# Building a minibinder along the strands of a YncE protein

The surface this binder covers is a stretch of β-strands and their connecting loops on a YncE family protein from *Streptomyces decoyicus*. It mixes valines, leucines and alanines with threonines, aspartates and arginines.

Target sequence: MHRTYQEKQRVTVAGSSPAGLAVNERSGAAYATDLANDRIIEITPRARTPRLIPAGDGPLSIALSRDGRTAYAAGQADGALSLIDLRKGIVTKKVPTGAGALSVTTDPASGRALVANRTDATVTVVDELSHMRARHAAGPVKSREAFVPGLPCRHGACW

Starting binder: MKIAIIISMEDLDDDRIKLLVRNPDGTLDELIGEKVESDEGVYKYKFPPNEKYKNDNIIFGPESV

Modelled complex:
Amino acid sequence: MHRTYQEKQRVTVAGSSPAGLAVNERSGAAYATDLANDRIIEITPRARTPRLIPAGDGPLSIALSRDGRTAYAAGQADGALSLIDLRKGIVTKKVPTGAGALSVTTDPASGRALVANRTDATVTVVDELSHMRARHAAGPVKSREAFVPGLPCRHGACW
Amino acid sequence: MKIAIIISMEDLDDDRIKLLVRNPDGTLDELIGEKVESDEGVYKYKFPPNEKYKNDNIIFGPESV
């Protein structure tokens, strides 16, 4: 959909017109890519001026983590996904993805970032929650019986 | 430019994923990709050419409708 004048105020920033946009529906904050300036632009309902947040080189596409605290910005110029802490306004991690990274989507069920790489016809899946999932998997409380023969046990407790 | 939009994904097994995509004509398709790289939480999947999009089987697109 190409129409921008009817639904919301168009924010014009020099050198930017990409349609890369993500909205946190809980807070109402909108995040737009600014490809020419290697940044994203945050517009919140309460703020009088946009916040300018550094991103990776040439961001074309943006998506939000499911909790809205992280932005994923895909940059075609460096073939990487930038993970941006939106509270601190900084890039916390850059993940190489693939040549011609063009778009990013957050998978609603798993929260994983899906980066489409045009040049090599691939999709890169970035599981940022692997740190969090490993912590959850390390604490199953109900099942103590790991009855796979040869499975390492901590002596005295087989979990 | 006729580009399918990725809606969601599903793990089929250790080496394959299925993408739910919306085609430019509005129909839904499922595309299966095979893992070609893996590195600690970052996995890359290759998708074969799709005859619907014969010029390029790249599943990219601007935000849909």

All structures and outcomes here come from computation, not experiment. Each step makes several replacements in the template, the best design so far, so none can take sole credit or blame. Residues numbered up to 65 are the binder's; higher numbers are the target's.

## Strand 4 and its neighbours

The binder's strand 4 pairs, backbone to backbone, with the target strand running from Ala121 to Asp127. Step 1 is Ile17Met + Gly41Phe + Phe60Met. Ile17 grazes Val125, Gly41 makes a backbone hydrogen bond with Asp127, and Phe60 rests on Ala116.

According to the structural model, binding decreases. Phe41 keeps the bond and reaches Lys93, Val126, Glu128 and His131, and Met17 still grazes Val125. But the binder shifts and Met60 only skims Ser103 and Ala116, so losing the ring at 60 may outweigh the gains.

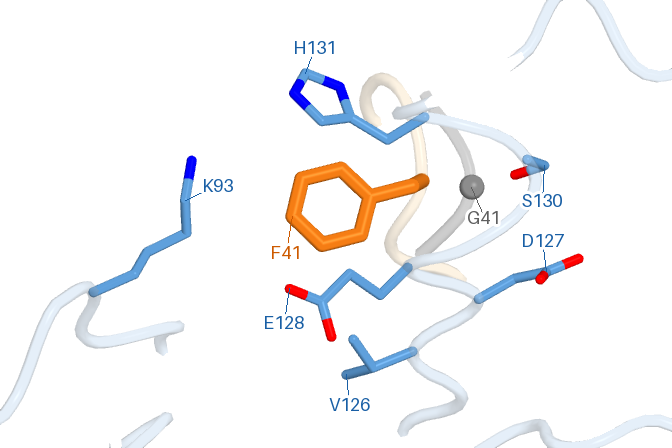
Gly41Phe near Lys93, Asp127 and His131, with the old residue gray, the new one orange and target residues blue. Only one of the repeated predictions is pictured each time, with dashes for its possible hydrogen bonds; a bond that most other predictions lack is treated as absent in the text.

Step 2 is Tyr45Trp + Glu63Arg. Tyr45 pairs with Val123's backbone and lies against Val125; Glu63 has no steady partner.

Binding is expected to fall far below the template's. Trp45 keeps both contacts and Arg63 brushes Phe147, but the binder moves, gaining contacts with Glu145 and Phe147 while Met9 leaves Asp107 and Arg112. The larger ring may disturb how it sits.

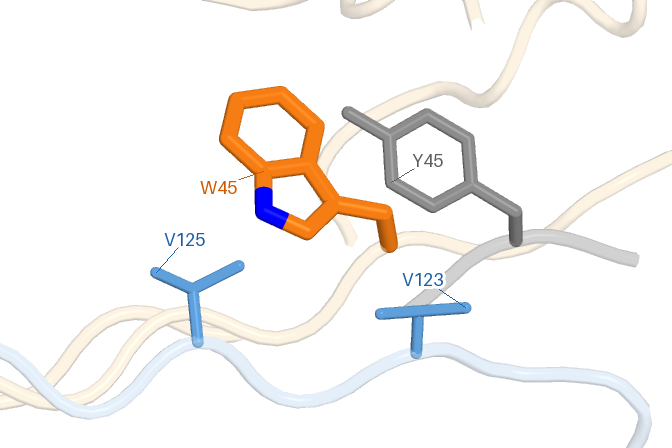
Tyr45Trp beside Val123 and Val125.

Step 3 is Gly41Ala + Val42Ile + Tyr43Trp + Phe60Met. Gly41 and Tyr43 pair with Asp127 and Val125, Val42 touches Val95, and Phe60 meets Ala116.

Our model suggests that this hinders recognition. The pairing survives, the enlarged side chains add contacts with Ser130, His131, Val125 and Asp127, and Met60 turns to Leu102 and Arg118. These contacts do not explain the loss.

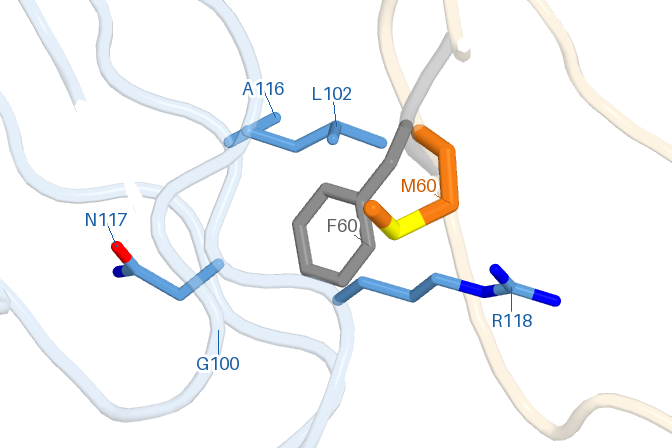
Phe60Met among Leu102, Ala116 and Arg118.

Step 4 is Ser8Phe + Val42Asn + Lys44Val + Tyr45Lys. Ser8 touches Pro108, while Val42 and Tyr45 cover Val95 and Val125. Lys44 forms a salt bridge with Asp120, bonds to Thr97's backbone and leans on Thr122.

This variant is predicted to bind far more loosely, and it cannot be placed on the target with confidence. Removing a salt bridge while setting polar groups against valines is a plausible cause.

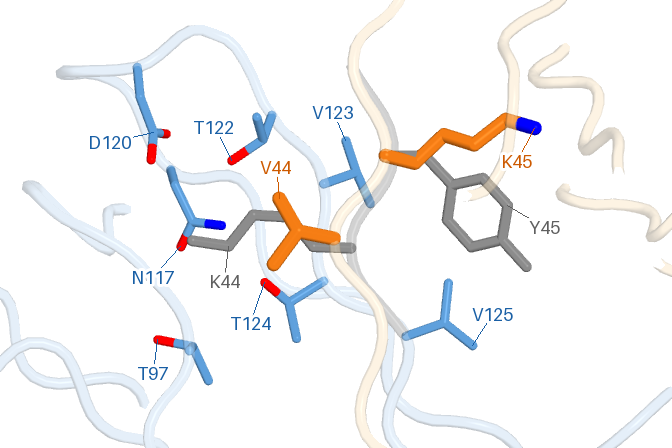
Lys44Val + Tyr45Lys laid onto the template's pose, near Asp120, Thr122 and Val125.

Step 5 is Tyr45Leu + Phe47Tyr. Tyr45 covers Val125, and Phe47 pairs with Ala121 and contacts Val123.

The modelled hold becomes much looser. Leu45 preserves the old contacts, but Tyr47 lies on Ala121 and Thr122 without the backbone bond. As the binder shifts, Lys44 and Lys46 lose their bonds to Thr97 and Asp120, suggesting that this end of the pairing frays.

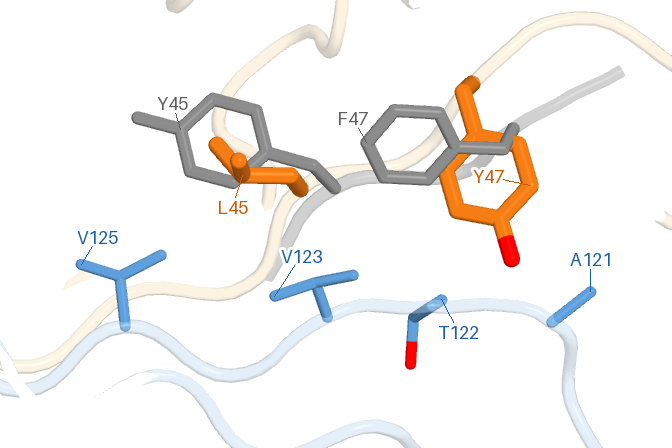
Tyr45Leu + Phe47Tyr along Ala121, Thr122, Val123 and Val125.

Step 6 is Gly41Asn + Lys44Ala + Ile58Tyr + Glu63Leu. Gly41 holds Asp127, Lys44 bridges to Asp120, Ile58 grazes Arg118 and Ala121, and Glu63 is free.

This binder is predicted to engage far less tightly. It sits differently, with Asn41 bonded to Leu129 and Ala44, Tyr58 and Leu63 making only glancing contacts. The lysine's salt bridge may help keep the strands in register.

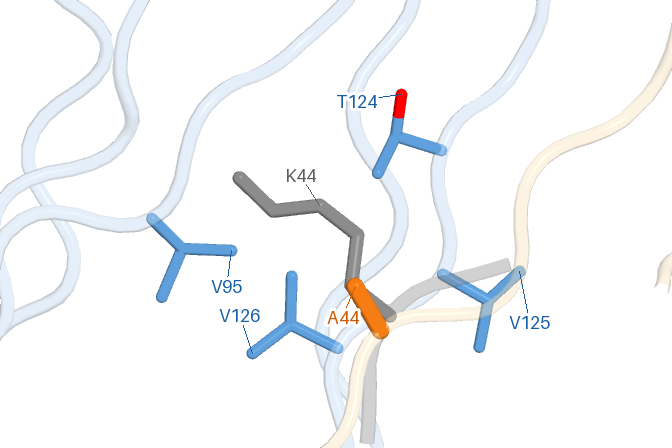
Lys44Ala near Val95, Thr124, Val125 and Val126.

## Strand 1 and the paired edge

Step 7 is Ser8Gly + Met9Ala + Tyr43Leu + Asn57Ala. Ser8 meets Pro108. Met9 makes a backbone hydrogen bond to Asp107 and also touches Arg112, Leu114 and Val125. Tyr43 pairs with Val125, and Asn57 grazes Ala121.

In the structural model, binding increases, and this becomes the template. Ala9 retains the Asp107 bond and Leu114 contact, Gly8 skims Pro108, and positions 43 and 57 keep their contacts. Smaller side chains may let the backbone settle, though no new bond explains the gain.

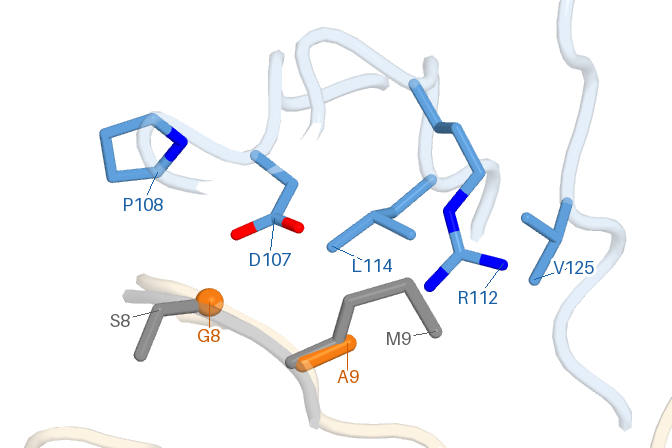
Ser8Gly + Met9Ala beside Asp107, Pro108, Arg112 and Leu114.

Step 8 is Gly41Ala + Phe47Arg. These positions pair with Asp127 and Ala121 at opposite ends of strand 4, and Phe47 also covers Val123.

Binding is expected to drop sharply. The binder shifts, Ala41 loses its backbone bond, and Arg47 keeps its own but leaves Val123. Both binder lysines lose Asp120. Alanine kept the pairing in step 3, so arginine's poor match to a valine is the likelier culprit.

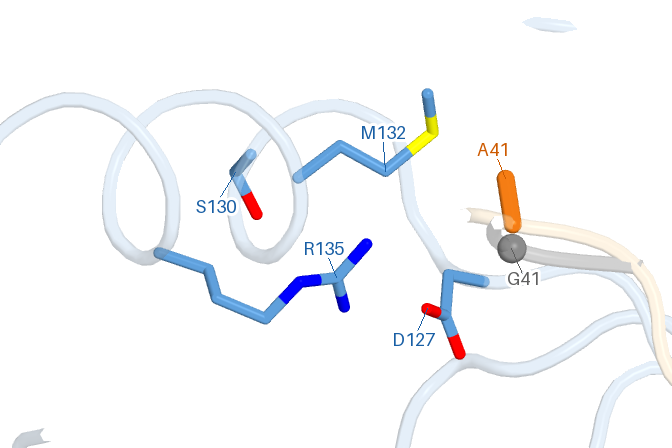
Gly41Ala near Asp127, Ser130 and Arg135.

Step 9 is Ile7Phe + Ala9Arg + Lys44Tyr. Ile7 brushes Thr105 and Pro108, Ala9 meets Asp107 and Leu114, and Lys44 bridges to Asp120.

Our model suggests much poorer recognition. In a new orientation, Arg9 forms a salt bridge with Asp107, Phe7 has no steady partner, and Tyr44 lies on Val95, Pro96 and Val126. As in step 6, replacing Lys44 with an uncharged residue accompanies a relocated binder.

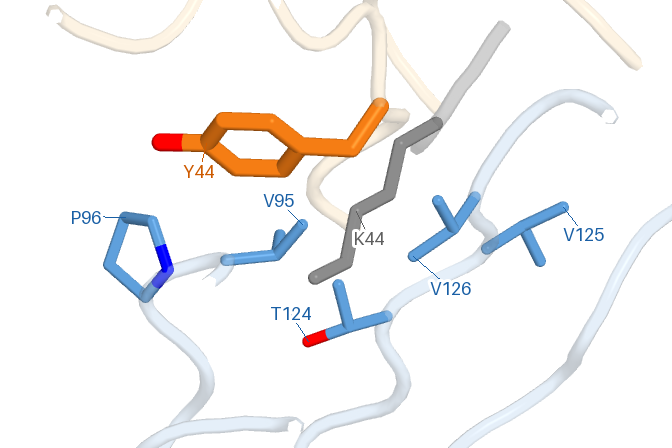
Lys44Tyr near Val95, Pro96 and Val126.

Step 10 is Ala9Tyr + Leu43Ser + Phe47Ile. Ala9 contacts Asp107 and Leu114, Leu43 pairs with Val125, and Phe47 meets Ala121 and Val123.

This variant is predicted to bind more tightly and is carried forward. Tyr9 hydrogen-bonds to Asp107 and lies against it and Leu114, a good match for a ring with a polar tip. Ser43 keeps the pairing, as does Ile47, whose branched, strand-friendly side chain covers Ala121, Thr122 and Val123. A shift also brings Ile59 and Phe60 against Ser103, which may contribute.

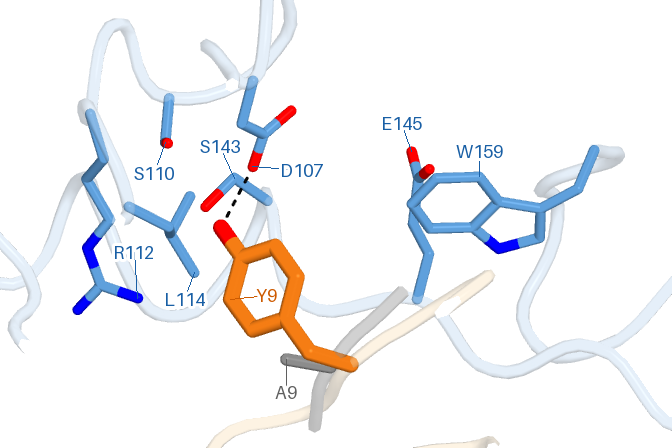
Ala9Tyr beside Asp107, Arg112 and Leu114.

## Around the target's Leu114

Step 11 is Leu12Val + Ile47Lys + Phe60Leu. Leu12 has no steady partner, and Ile47 covers Ala121 to Val123. Phe60 now bonds through its backbone to Ser103 and spreads over Thr105, Leu114, Val115, Ala116 and Val123.

The computed hold is looser. Val12 stays free, Lys47 keeps only its backbone bond, and Leu60 retains Ser103's bond but gives up Ala116 and Val123. Thinner hydrophobic coverage probably accounts for the loss.

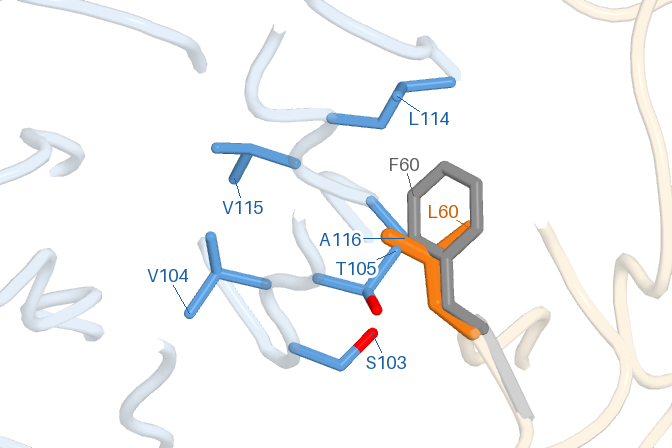
Phe60Leu among Ser103, Thr105, Leu114 and Ala116.

Step 12 is Tyr9Lys + Asp11Asn + Glu40Ser. Tyr9 meets Asp107 and Leu114, Asp11 forms a salt bridge with Arg112, and Glu40 grazes Ser130.

This binder is expected to engage far less tightly. Lys9 bridges to Asp107 and still touches Leu114, but neutral Asn11 only skims Arg112, and Ser40 loses contact. The new charge pair apparently cannot make up for the old one and the tyrosine ring.

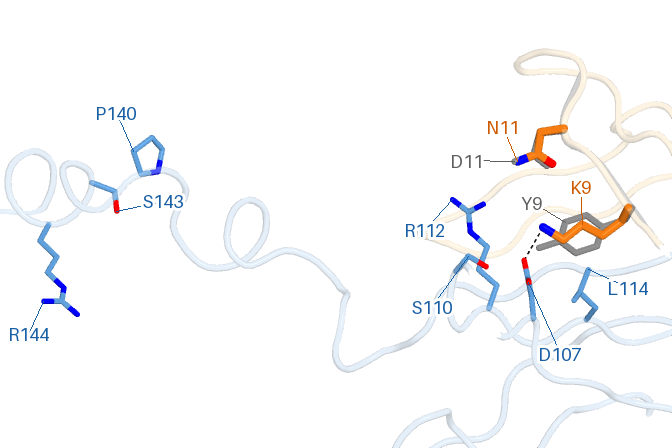
Tyr9Lys + Asp11Asn near Asp107, Arg112 and Leu114.

Step 13 is Ile7Met + Tyr9Leu + Asp11Leu + Glu40Gln. Ile7 and Glu40 brush Phe147 and Ser130, while Tyr9 and Asp11 hold Asp107 and Arg112.

According to the model, binding decreases. Met7 loses contact, Gln40 still brushes Ser130, and Leu9 and Leu11 merely graze Val123 and Arg112. Leucine offers neither a hydrogen bond nor a charge, which likely matters at this patch.

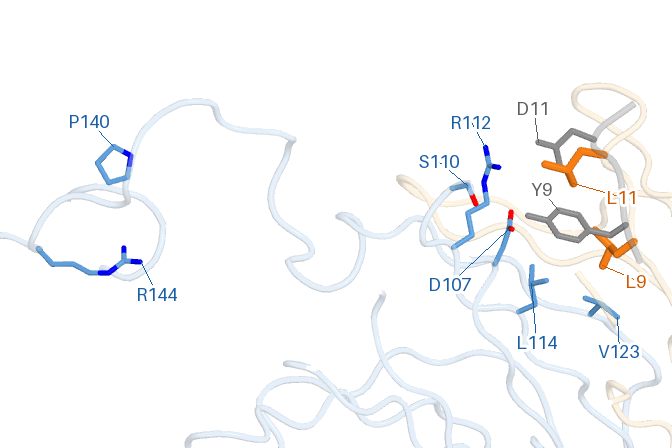
Tyr9Leu + Asp11Leu near Asp107, Arg112 and Val123.

## The target's Arg118 and Asp120 loop

Step 14 is Lys46Ile + Asp56Gly. Lys46 bonds to Asp120's backbone and touches Ala121; Asp56 grazes Arg118.

Binding is expected to increase, making this the template. Ile46 trades the old contacts for Thr122, and with a shift the backbones of Gly56 and Asn55 both hydrogen-bond to Arg118. Glycine's flexibility may help the loop approach, while isoleucine suits a strand.

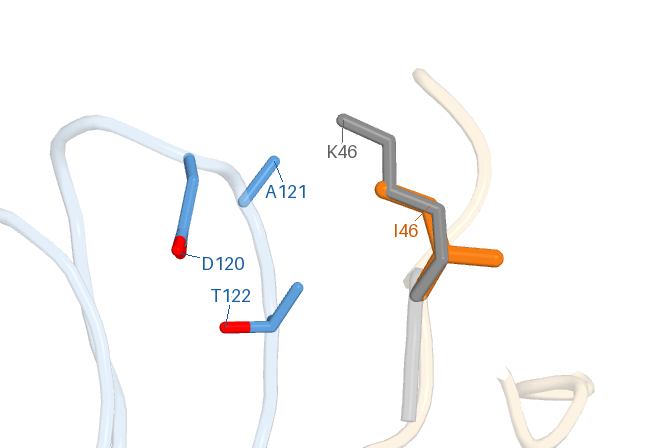
Lys46Ile beside Asp120, Ala121 and Thr122.

Step 15 is Leu20Lys + Lys44Arg + Gly56Asp. Leu20 has no steady partner, Lys44 meets Asp120 and Thr122, and Gly56 bonds to Arg118.

Our model suggests weaker recognition. Lys20 stays free, and Arg44 and Asp56 preserve the old contacts, but Asn55 loses Arg118 and Phe60 trades its packing against Ser103 for Val123. This fits a role for glycine in shaping the loop, without proving it.

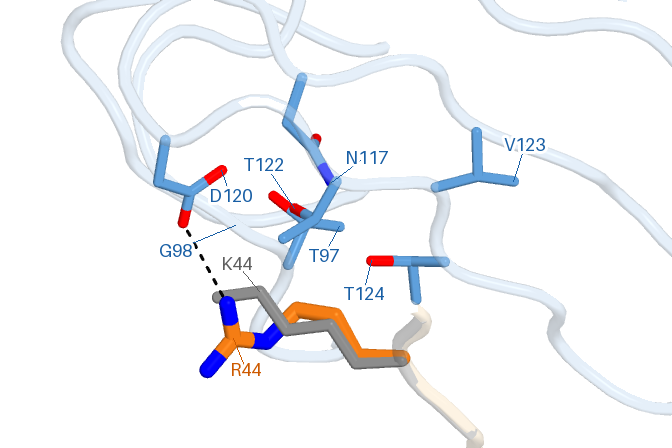
Lys44Arg near Thr97, Asp120 and Thr122.

Step 16 is Ile3Leu + Tyr9Asn + Ile46Pro. Ile3 has no steady partner, Tyr9 meets Asp107 and Leu114, and Ile46 rests on Thr122.

This variant is predicted to bind far more loosely. Leu3 stays free, Asn9 keeps Leu114 but bonds to Arg112 instead, and Pro46 only skims Ala121 and Thr122. Proline may distort the strand, and both loop bonds to Arg118 disappear.

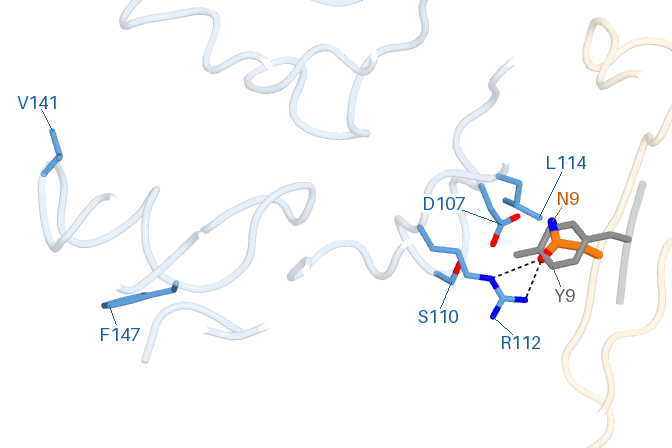
Tyr9Asn near Asp107, Arg112 and Leu114.

## What this target wants

The best design combines steps 7, 10 and 14. Its interface is modelled with confidence, and its predicted binding is far better than the starting binder's.

Final binder: MKIAIIIGYEDLDDDRIKLLVRNPDGTLDELIGEKVESDEGVSKYIIPPNEKYKNGAIIFGPESV

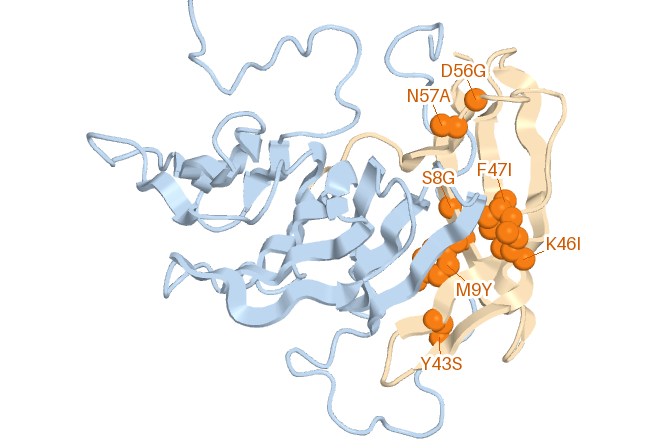
The final complex, with the target pale blue, the binder pale orange and side chains that differ from the start as orange spheres.

The predictions favor intact backbone pairing from binder positions 41, 43, 45 and 47 to the target's Asp127, Val125, Val123 and Ala121. Along that edge, they favor glycine at 41, valine at 42, lysine at 44 for Asp120, tyrosine at 45 over Val125, and isoleucines at 46 and 47. Position 43 works through its backbone and can be small.

Beside the edge, they favor Tyr9 for Asp107 and Leu114, an acidic residue at 11 for Arg112, phenylalanine at 60 over Leu114 to Ala116, and a flexible loop at 56 offering its backbone to Arg118.

They argue against removing the charges at 11 or 44, putting positive charges at 9 or 47, placing proline in strand 4, or adding bulk simply to touch more surface. Because the replacements came in groups, each preference remains an inference.